Student: The target is bacterial 2-phospho-L-lactate guanylyltransferase: MQATSFTYDPGTRSGSVLLDDGTPVDFDAPAFDAGGLRLLRPGQRVRIETEGEGASLRITLVTLQTL

The starting antibody Fv is: VH: EVQLVESGGNLVQPGGSLRLSCEVSGFTVSDEQMSWVRQAPGQGLEWLSIIFINGLIFYAESVKDRFTISRPDSKNTLYLQMNSLRAEDTGTYFCARASYDGQWYNDVWGQGTTVTVSS VL: DIQMTQSPSSLSASVGDRVTITCQASQDISNRLNWYQQKPGKAPKLLIYGASTLQTGVSSKFSGSGSGTHFTLTISSLQPEDIATYYCQQMNSMPASFGGGTKVEIK

The predicted pose of the binder on its target:
């Protein structure tokens, strides 16, 4: 699914994305690393992979929505 | 120097339309996230909209489907198209830059333009 | 959507007083809370972002604290130039939202 990068801490390689409804969802270093990016800037279009639904939604991968 | 200057505020009738402009100097409008905030007379600030660098847009529920934020490439200007105006839309409209430094905030503001919706 | 409740709505204090303004979020916003000052007829001015980080060029008389749902802005020694309305703002989620404001006056 698609989202927008919202926050990113290069020290922890973690941050958050905004879903298209404006809800922030956190991602951890494993999810970031799985996407193969070196860094993430705020306001970029990203592709995320997720598990669960609603309040239990968690991000397993974050990468740029490219091309 | 970084500066935001709003214009286009006017008197309009309920149901009417108005387009506000925010001229940007000191940076390129498409390189930053940009926002609109309004303030009714004697009232507090109300957040209205943001456009992100990637073009994603969010609106406050009070203006969703009536207002449209945009920034065409050629003019270094942010716009707010306001349709189906109501008396409660009366107020001063500010544009602002949304910046990020580990946290999000509005660091640069225009002086505002005044909209009056009255029959 | 996140509601921001600010208190008091207005206050009057003497020159030199320590003034504290509070802001309450309807849900946890971590430290994603900003403070603005607005003088009559002027645009808002950013004072503090991220709950406690002072914006460049802002007087250290202003300080912020808090996390989660409860936040405070403190003016260490109130002066006539501090007469204004103060607003908190969350930017934890979209839509963002402001508190209702606190009008500060000198008695």
């Amino acid at each position: 699914m698609q989202a927008t990068s919202f926050t990113y801490d290069p020290g922890t390689r973690s941050g958050s994305v905004l879903l298209d409804d404006g809800t922030p969802v956190d991602f951890d270093a494993p999810a970031f690393d799985a996407g193969g990016l070196r860094l993430l800037r705020p306001g970029q279009r990203v592709r995320i992979e997720t598990e669960g639904e609603g309040a239990s939604l968690r991000i397993t991968l974050v990468t740029l929505q490219t091309l | 120097e970084v500066q935001l200057v709003e214009s286009g505020g006017n008197l309009v009738q309920p149901g009417g339309s108005l387009r506000l402009s925010c001229e940007v100097s000191g940076f390129t409008v498409s390189d930053e996230q940009m926002s609109w905030v309004r303030q009714a007379p004697g009232q507090g600030l109300e957040w209205l909209s943001i456009i992100f660098i990637n073009g994603l847009i969010f609106y406050a529920e009070s203006v969703k489907d009536r207002f449209t934020i945009s920034r065409p490439d050629s003019k270094n200007t942010l716009y707010l198209q306001m349709n189906s105006l109501r008396a409660e839309d009366t107020g001063t409209y500010f544009c602002a830059r949304a910046s990020y430094d580990g946290q999000w905030y509005n660091d640069v503001w225009g002086q505002g333009t005044t909209v009056t919706v009255s029959s | 959507d996140i509601q921001m409740t600010q208190s008091p709505s207005s206050l009057s204090a003497s020159v030199g007083d320590r003034v504290t303004i509070t802001c309450q979020a309807s849900q946890d916003i971590s430290n994603r809370l900003n403070w603005y000052q607005q003088k009559p007829g002027k645009a808002p001015k950013l004072l503090i972002y991220g709950a406690s980080t002072l914006q460049t060029g802002v007087s250290s008389k202003f300080s912020g604290s808090g996390s989660g749902t409860h936040f405070t802005l403190t003016i260490s020694s109130l002066q006539p130039e501090d007469i204004a309305t103060y607003y908190c703002q969350q930017m934890n989620s979209m839509p963002a939202s402001f508190g209702g404001g606190t009008k500060v006056e000198i008695k």

Tutor: All structures and binding outcomes here come from computation, and none is measured.

Student: Numbering sequentially along each chain, is VH Trp104 to Phe likely to gain or lose affinity?

Tutor: Likely to lose a great deal. In CDR-H3, Trp104 hydrogen-bonds to the backbone of target Phe6 and rests against Phe6 and Pro42. With Phe, no reliable binding pose emerges. Its smaller ring lacks the indole NH, so both shape and hydrogen bonding may suffer.

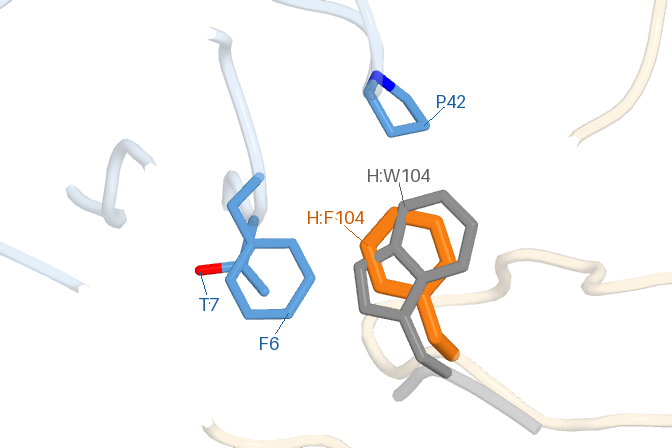
VH Trp104 to Phe, with the old side chain gray, the new one orange, and target Phe6, Thr7 and Pro42 blue. Here and below, any dashes link polar atoms that lie close in one sampled model; the text follows the consensus of the predictions, so the two can differ.

Student: Does VH Trp104 to Met push affinity up or down?

Tutor: Down, in the prediction. Flexible Met still reaches target Phe6 and Pro42, but loses the hydrogen bond. New bonds from VH Gly102 to target Tyr8 and VL Arg32 to target Thr7 apparently cannot compensate. Trp stays.

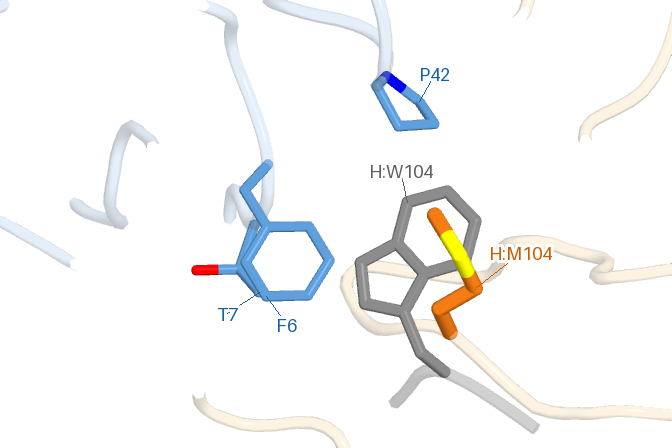
VH Trp104 to Met, near target Phe6, Thr7 and Pro42.

Student: Take VH Phe52 to Leu, Leu56 to Val and Tyr100 to Phe, with VL Ser93 to Asp. Stronger or weaker?

Tutor: Predicted to be far weaker. Originally, VH Phe52 contacts target Thr4, Phe6 and Leu18, VH Leu56 meets Thr4, and VL Ser93 meets Pro24. VH Tyr100 lies against target Thr7 and Pro42 and bonds to the Tyr8 backbone. The variant has no dependable pose, and no single substitution can be blamed.

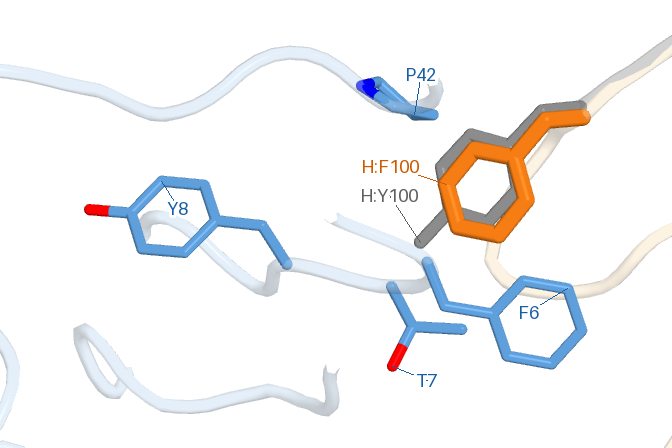
VH Tyr100 to Phe, laid onto the earlier pose, near target Phe6, Thr7, Tyr8 and Pro42.

Student: Would VH Leu56 to Ser bind better or worse?

Tutor: Better, by prediction, so this becomes the incumbent, the best design so far. This CDR-H2 position keeps touching target Thr4 and now hydrogen-bonds to it, taking over that role from VH Asn54. Asn54 gains contact with target Arg45, and VH Phe52 with Gly43. A small hydroxyl side chain plausibly suits the polar threonine better than leucine does.

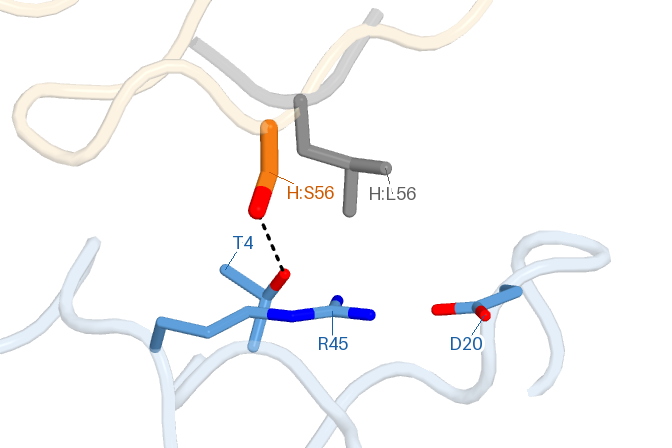
VH Leu56 to Ser, near target Thr4, Asp20 and Arg45.

Student: Suppose we combine VH Asn54 to Ser and Phe58 to Leu with VL Arg32 to Ser and Asn92 to Tyr. An upgrade?

Tutor: No, a predicted downgrade, in a different pose. VH 54 moves from target Gly43, Gln44 and Arg45 to Asp21 and Gly22. VH 58 leaves target Leu18, Asp20 and Gly22 for Phe6. VL 32 loses its faint touch on target Thr7, while VL Tyr92 reaches Arg45 and Gln65. With everything shifted, individual effects are inseparable.

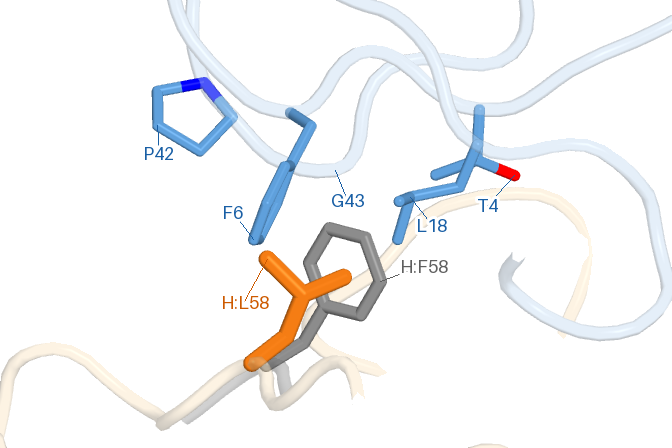
VH Phe58 to Leu, with the old binder laid onto the new pose, near target Thr4, Phe6, Leu18, Pro42 and Gly43.

Student: Is VH Tyr100 to Ile a stronger binder?

Tutor: No, it is expected to bind about as well. Ile keeps contact with target Thr7 but gives up Pro42 and the bond to the Tyr8 backbone. That suggests the bond is dispensable when a substantial side chain still covers Thr7. The incumbent keeps Tyr.

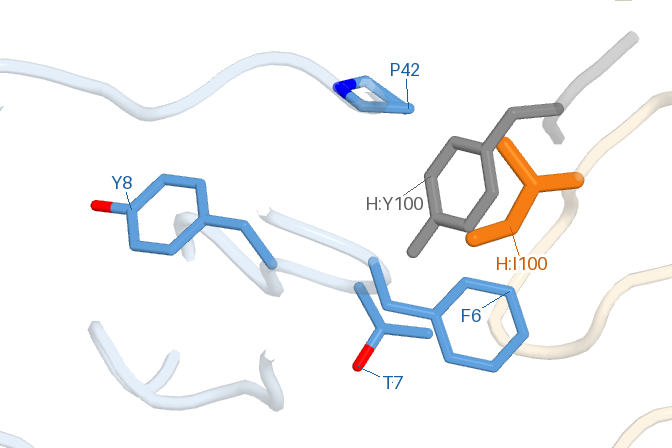
VH Tyr100 to Ile, near target Phe6, Thr7, Tyr8 and Pro42.

Student: Would VH Ser56 to Ala and Phe58 to Val, plus VL Arg32 to Gly and Ser93 to Arg, gain or lose affinity?

Tutor: Likely lose it. VH Ala56 cannot hydrogen-bond to target Thr4, though VH Asn54 resumes doing so. VH Val58 only grazes target Leu18 and Gly22, VL Gly32 makes no lasting contact, and VL Met94 loses its backbone bond to Gly22. VL Arg93 forms a salt bridge with target Asp26, but the combined losses seem to outweigh it.

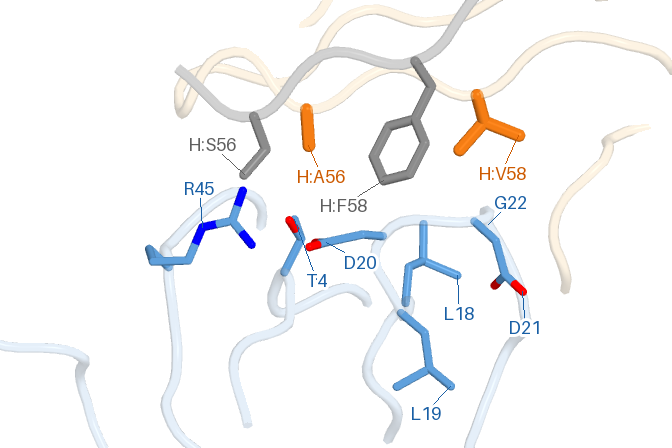
VH Phe58 to Val and Ser56 to Ala, near target Thr4, Leu18, Asp20, Gly22 and Arg45.

Student: Which way does VH Asn54 to His move affinity?

Tutor: Up, the prediction says, and His54 joins Ser56 in the incumbent. Asn had a backbone bond with target Gly43 and contact with Gly43, Gln44 and Arg45. His keeps only Gln44, so the contacts do not explain the gain.

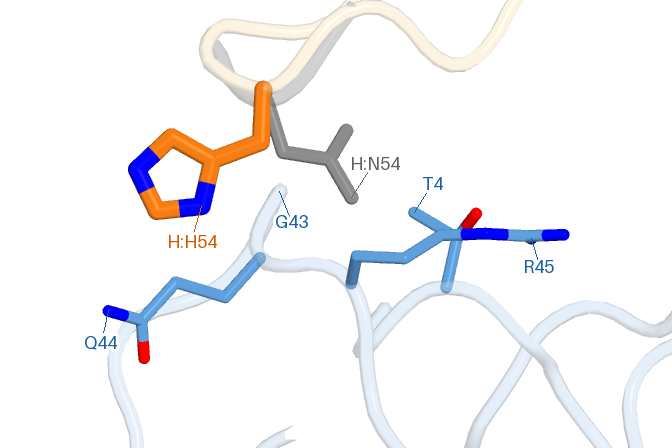
VH Asn54 to His, near target Thr4, Gly43, Gln44 and Arg45.

Student: Is VH Ser56 to Leu stronger or weaker than the incumbent?

Tutor: Much weaker, as modelled. Leu still touches target Thr4 but cannot hydrogen-bond with it, and VH Phe52 loses Gly43. This mirrors the earlier change and supports a small polar residue here, now with His54 alongside.

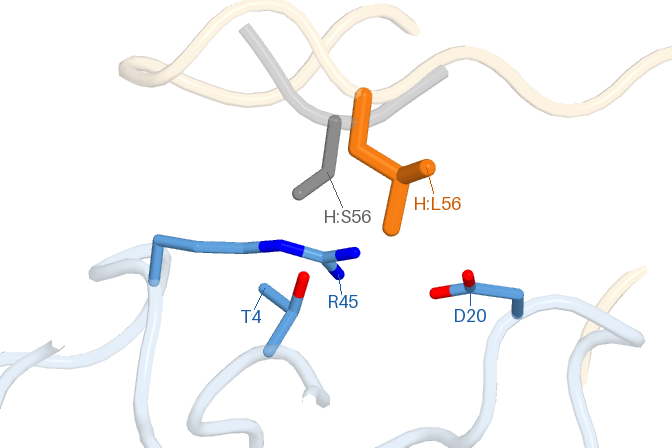
VH Ser56 to Leu, near target Thr4, Asp20 and Arg45.

Student: Would VH Phe58 to Leu, on its own, bind better or worse?

Tutor: Worse, computationally. Leu keeps target Asp20 and Gly22 but misses Leu18. Other contacts go too: VH Phe52 with target Phe6, VH Ile53 with Gly43, and VL Met94 with Gly22. The broad ring in CDR-H2 may help seat its neighbours.

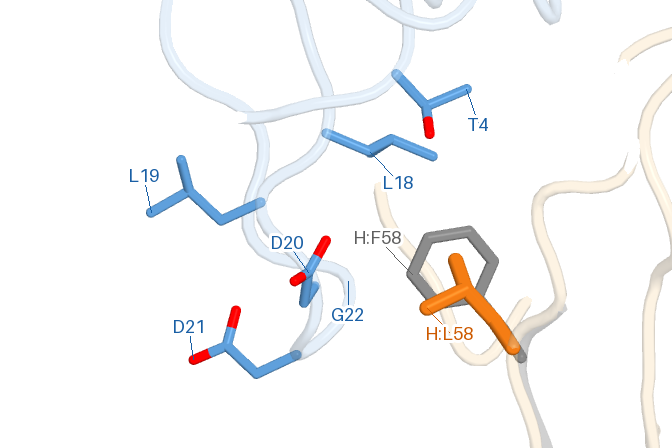
VH Phe58 to Leu, near target Leu18, Asp20 and Gly22.

Student: Would VH Tyr100 to Ser be an upgrade?

Tutor: No, a computed downgrade. The contacts with target Thr7, Tyr8 and Pro42 vanish, and Ser makes no lasting replacement. Since Ile was tolerated, reaching the target with some nonpolar bulk probably matters more than carrying a hydroxyl.

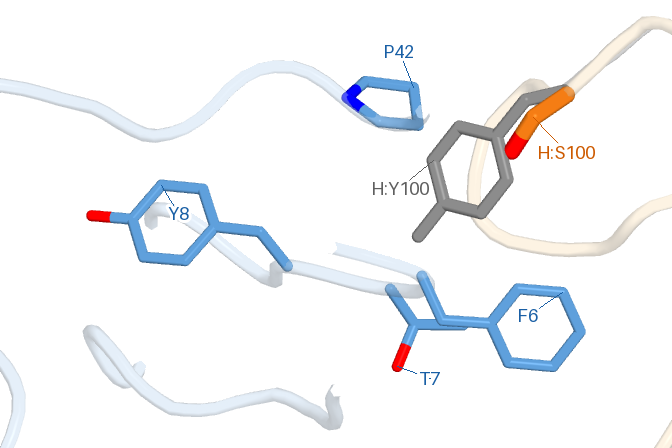
VH Tyr100 to Ser, near target Phe6, Thr7, Tyr8 and Pro42.

Student: Do VH His54 to Ser and Ile57 to Thr, with VL Asn92 to Lys and Ser93 to Lys, make a stronger binder?

Tutor: Yes, predicted stronger, and all four enter the incumbent. Where His touched only target Gln44, VH Ser54 also hydrogen-bonds with the Gly43 backbone and reaches Arg45. VH Gln33 gains a bond to the target Pro42 backbone. VH 57 has no lasting contact either way. In CDR-L3, Lys93 keeps target Pro24, while Lys92 brushes Asp26 as well as Phe6 and Pro24. Positive charge near that aspartate may help, but no substitution can be credited alone.

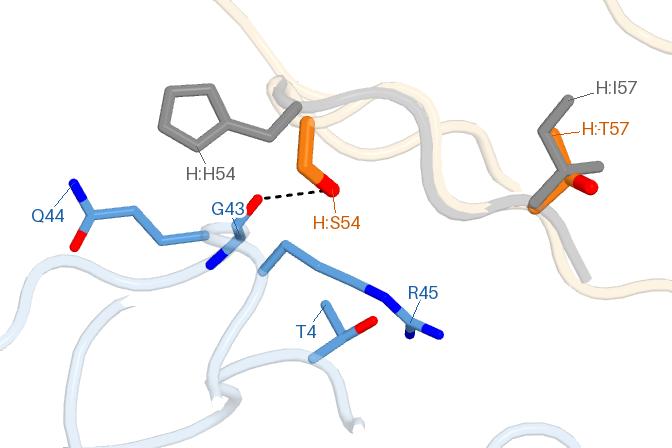
VH His54 to Ser and Ile57 to Thr, near target Thr4, Gly43, Gln44 and Arg45.

Student: In this background, does VH Phe58 to Leu gain or lose affinity?

Tutor: It is expected to lose affinity. Phe spans target Leu18, Asp20, Asp21 and Gly22, whereas Leu retains only Gly22. VH Phe52 loses target Phe6, VH Ser56 loses close contact with Thr4, and VL Met94 loses its bond to Gly22. Again, the ring appears to support the surrounding interface.

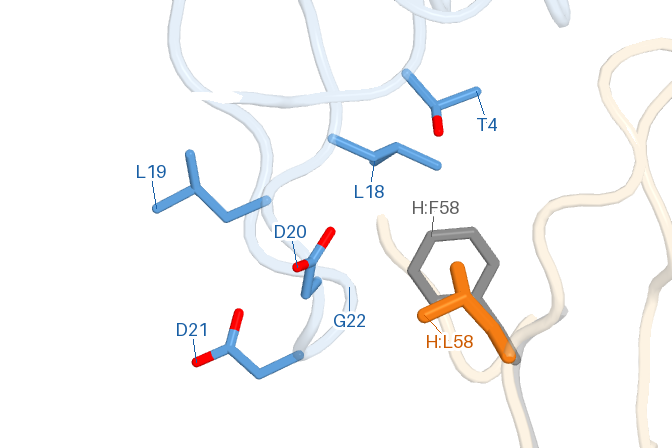
VH Phe58 to Leu, near target Leu18, Asp20, Asp21 and Gly22.

Student: Does VL Met94 to His send affinity up or down?

Tutor: Down, by prediction. His preserves contact with target Phe6 and Leu18 and the backbone bond with Gly22, but no longer nestles against Gly22. A flexible, nonpolar side chain probably fits this hydrophobic patch better than a polar ring.

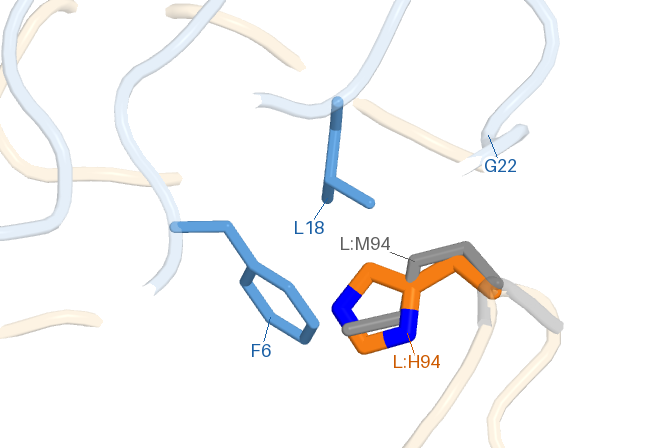
VL Met94 to His, near target Phe6, Leu18 and Gly22.

Student: Is VH Ile53 to Asn stronger or weaker?

Tutor: Neither; it is modelled as equivalent. Asn keeps contact with target Gly43 and bonds to the Pro42 backbone, but VH Gln33 loses its own bond there and VH Ser54 loses Arg45. It looks like an even trade, and Ile stays.

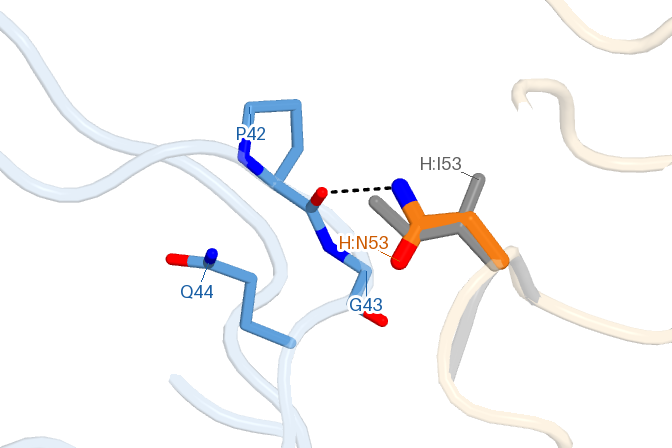
VH Ile53 to Asn, near target Pro42, Gly43 and Gln44.

Student: Would VH Phe58 to Tyr bind better or worse?

Tutor: About the same, as predicted. The ring keeps target Leu18, Asp20 and Gly22, loses Asp21, and adds hydrogen bonds to Thr4 and the Leu18 and Leu19 backbones. These may merely repay the cost of taking a hydroxyl out of water. The incumbent keeps Phe.

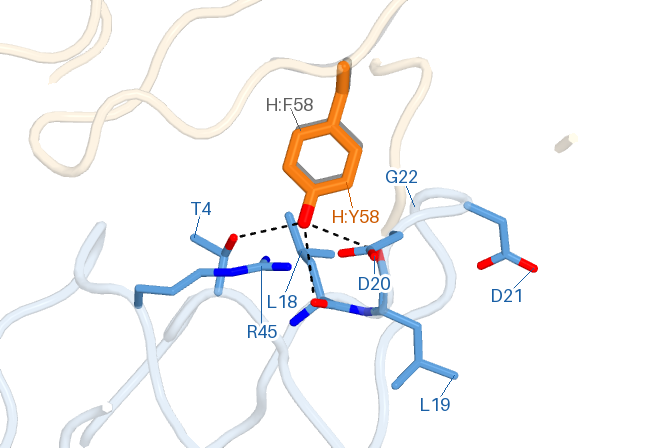
VH Phe58 to Tyr, near target Thr4, Leu18, Leu19, Asp20 and Gly22.

Student: Suppose we make VH Ile53 to Leu, Phe58 to Leu and Tyr100 to Phe, with VL Lys93 to Arg. An upgrade?

Tutor: No, a large predicted downgrade. VH Leu53 adds contact with target Arg41, and VL Arg93 keeps Pro24. But VH Phe100 lacks the bond to target Tyr8, VH Leu58 holds only Gly22, and VL Met94 loses Gly22. Leu58 was unfavorable alone and probably contributes, though the others' shares are unknown.

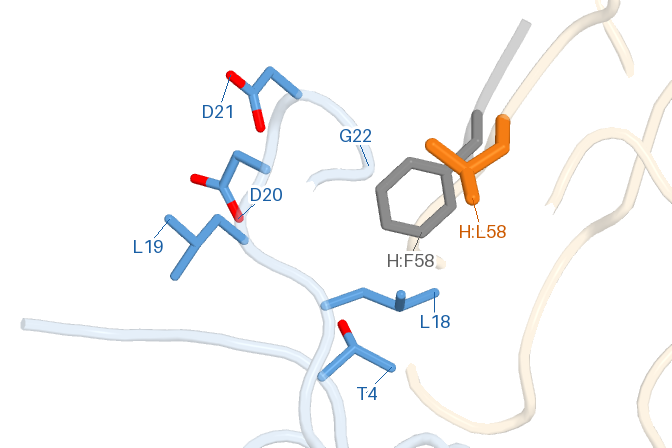
VH Phe58 to Leu, near target Leu18, Asp20, Asp21 and Gly22.

Student: Is VH Phe52 to Tyr a stronger binder?

Tutor: No, it is predicted weaker. Tyr keeps target Thr4, Leu18 and Gly43 but loses Phe6. The hydroxyl gains no hydrogen bond and may nudge the ring away from its aromatic partner.

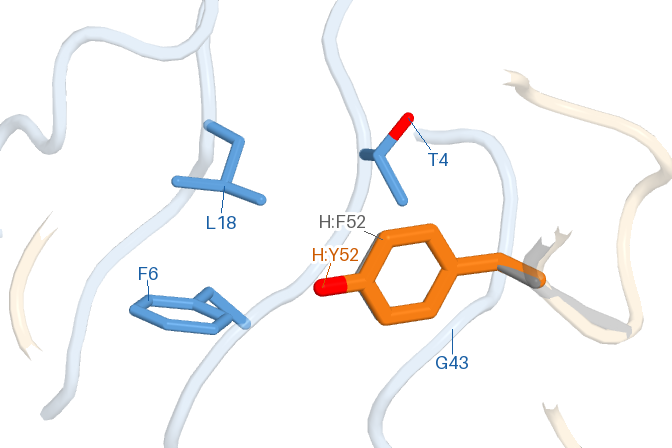
VH Phe52 to Tyr, near target Thr4, Phe6, Leu18 and Gly43.

Student: Which design is best overall?

Tutor: The incumbent, with VH Ser54, Ser56 and Thr57 and VL Lys92 and Lys93. It is predicted to bind far better than the start, with a confidently modelled interface.

Its sequence is: VH: EVQLVESGGNLVQPGGSLRLSCEVSGFTVSDEQMSWVRQAPGQGLEWLSIIFISGSTFYAESVKDRFTISRPDSKNTLYLQMNSLRAEDTGTYFCARASYDGQWYNDVWGQGTTVTVSS VL: DIQMTQSPSSLSASVGDRVTITCQASQDISNRLNWYQQKPGKAPKLLIYGASTLQTGVSSKFSGSGSGTHFTLTISSLQPEDIATYYCQQMKKMPASFGGGTKVEIK

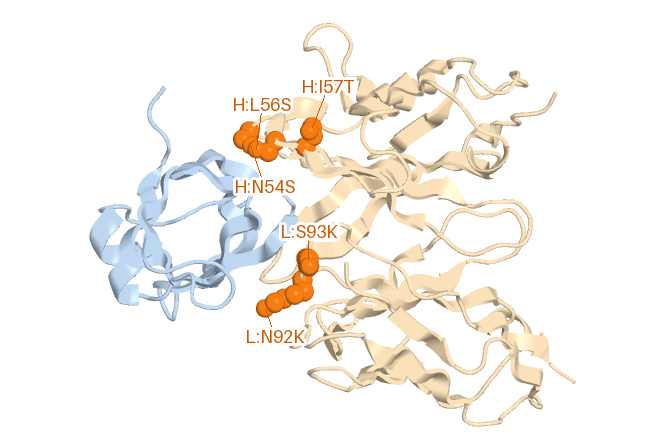
The whole final complex, with the target pale blue, the binder pale orange, and side chains that differ from the start as orange spheres.

Student: What does this target want from a binder?

Tutor: The predictions favor large, mostly nonpolar side chains around target Phe6 and Leu18: Phe at VH 52, Phe or Tyr at VH 58, Met at VL 94, and Trp at VH 104, which also bonds to the Phe6 backbone. VH 100 needs enough bulk to reach target Thr7, as Tyr and Ile have.

Beside target Thr4, they favor a small hydrogen-bonding Ser at VH 56. Ser at VH 54 against target Gly43 and lysines at VL 92 and 93 have support only as part of a group, while VH 53 accepts Ile or Asn.

They argue against Phe or Met at VH 104, Leu at VH 56 or 58, Ser at VH 100, Tyr at VH 52 and His at VL 94. Extra hydrogen bonds alone do not ensure a predicted gain, so preserve the aromatic contacts first.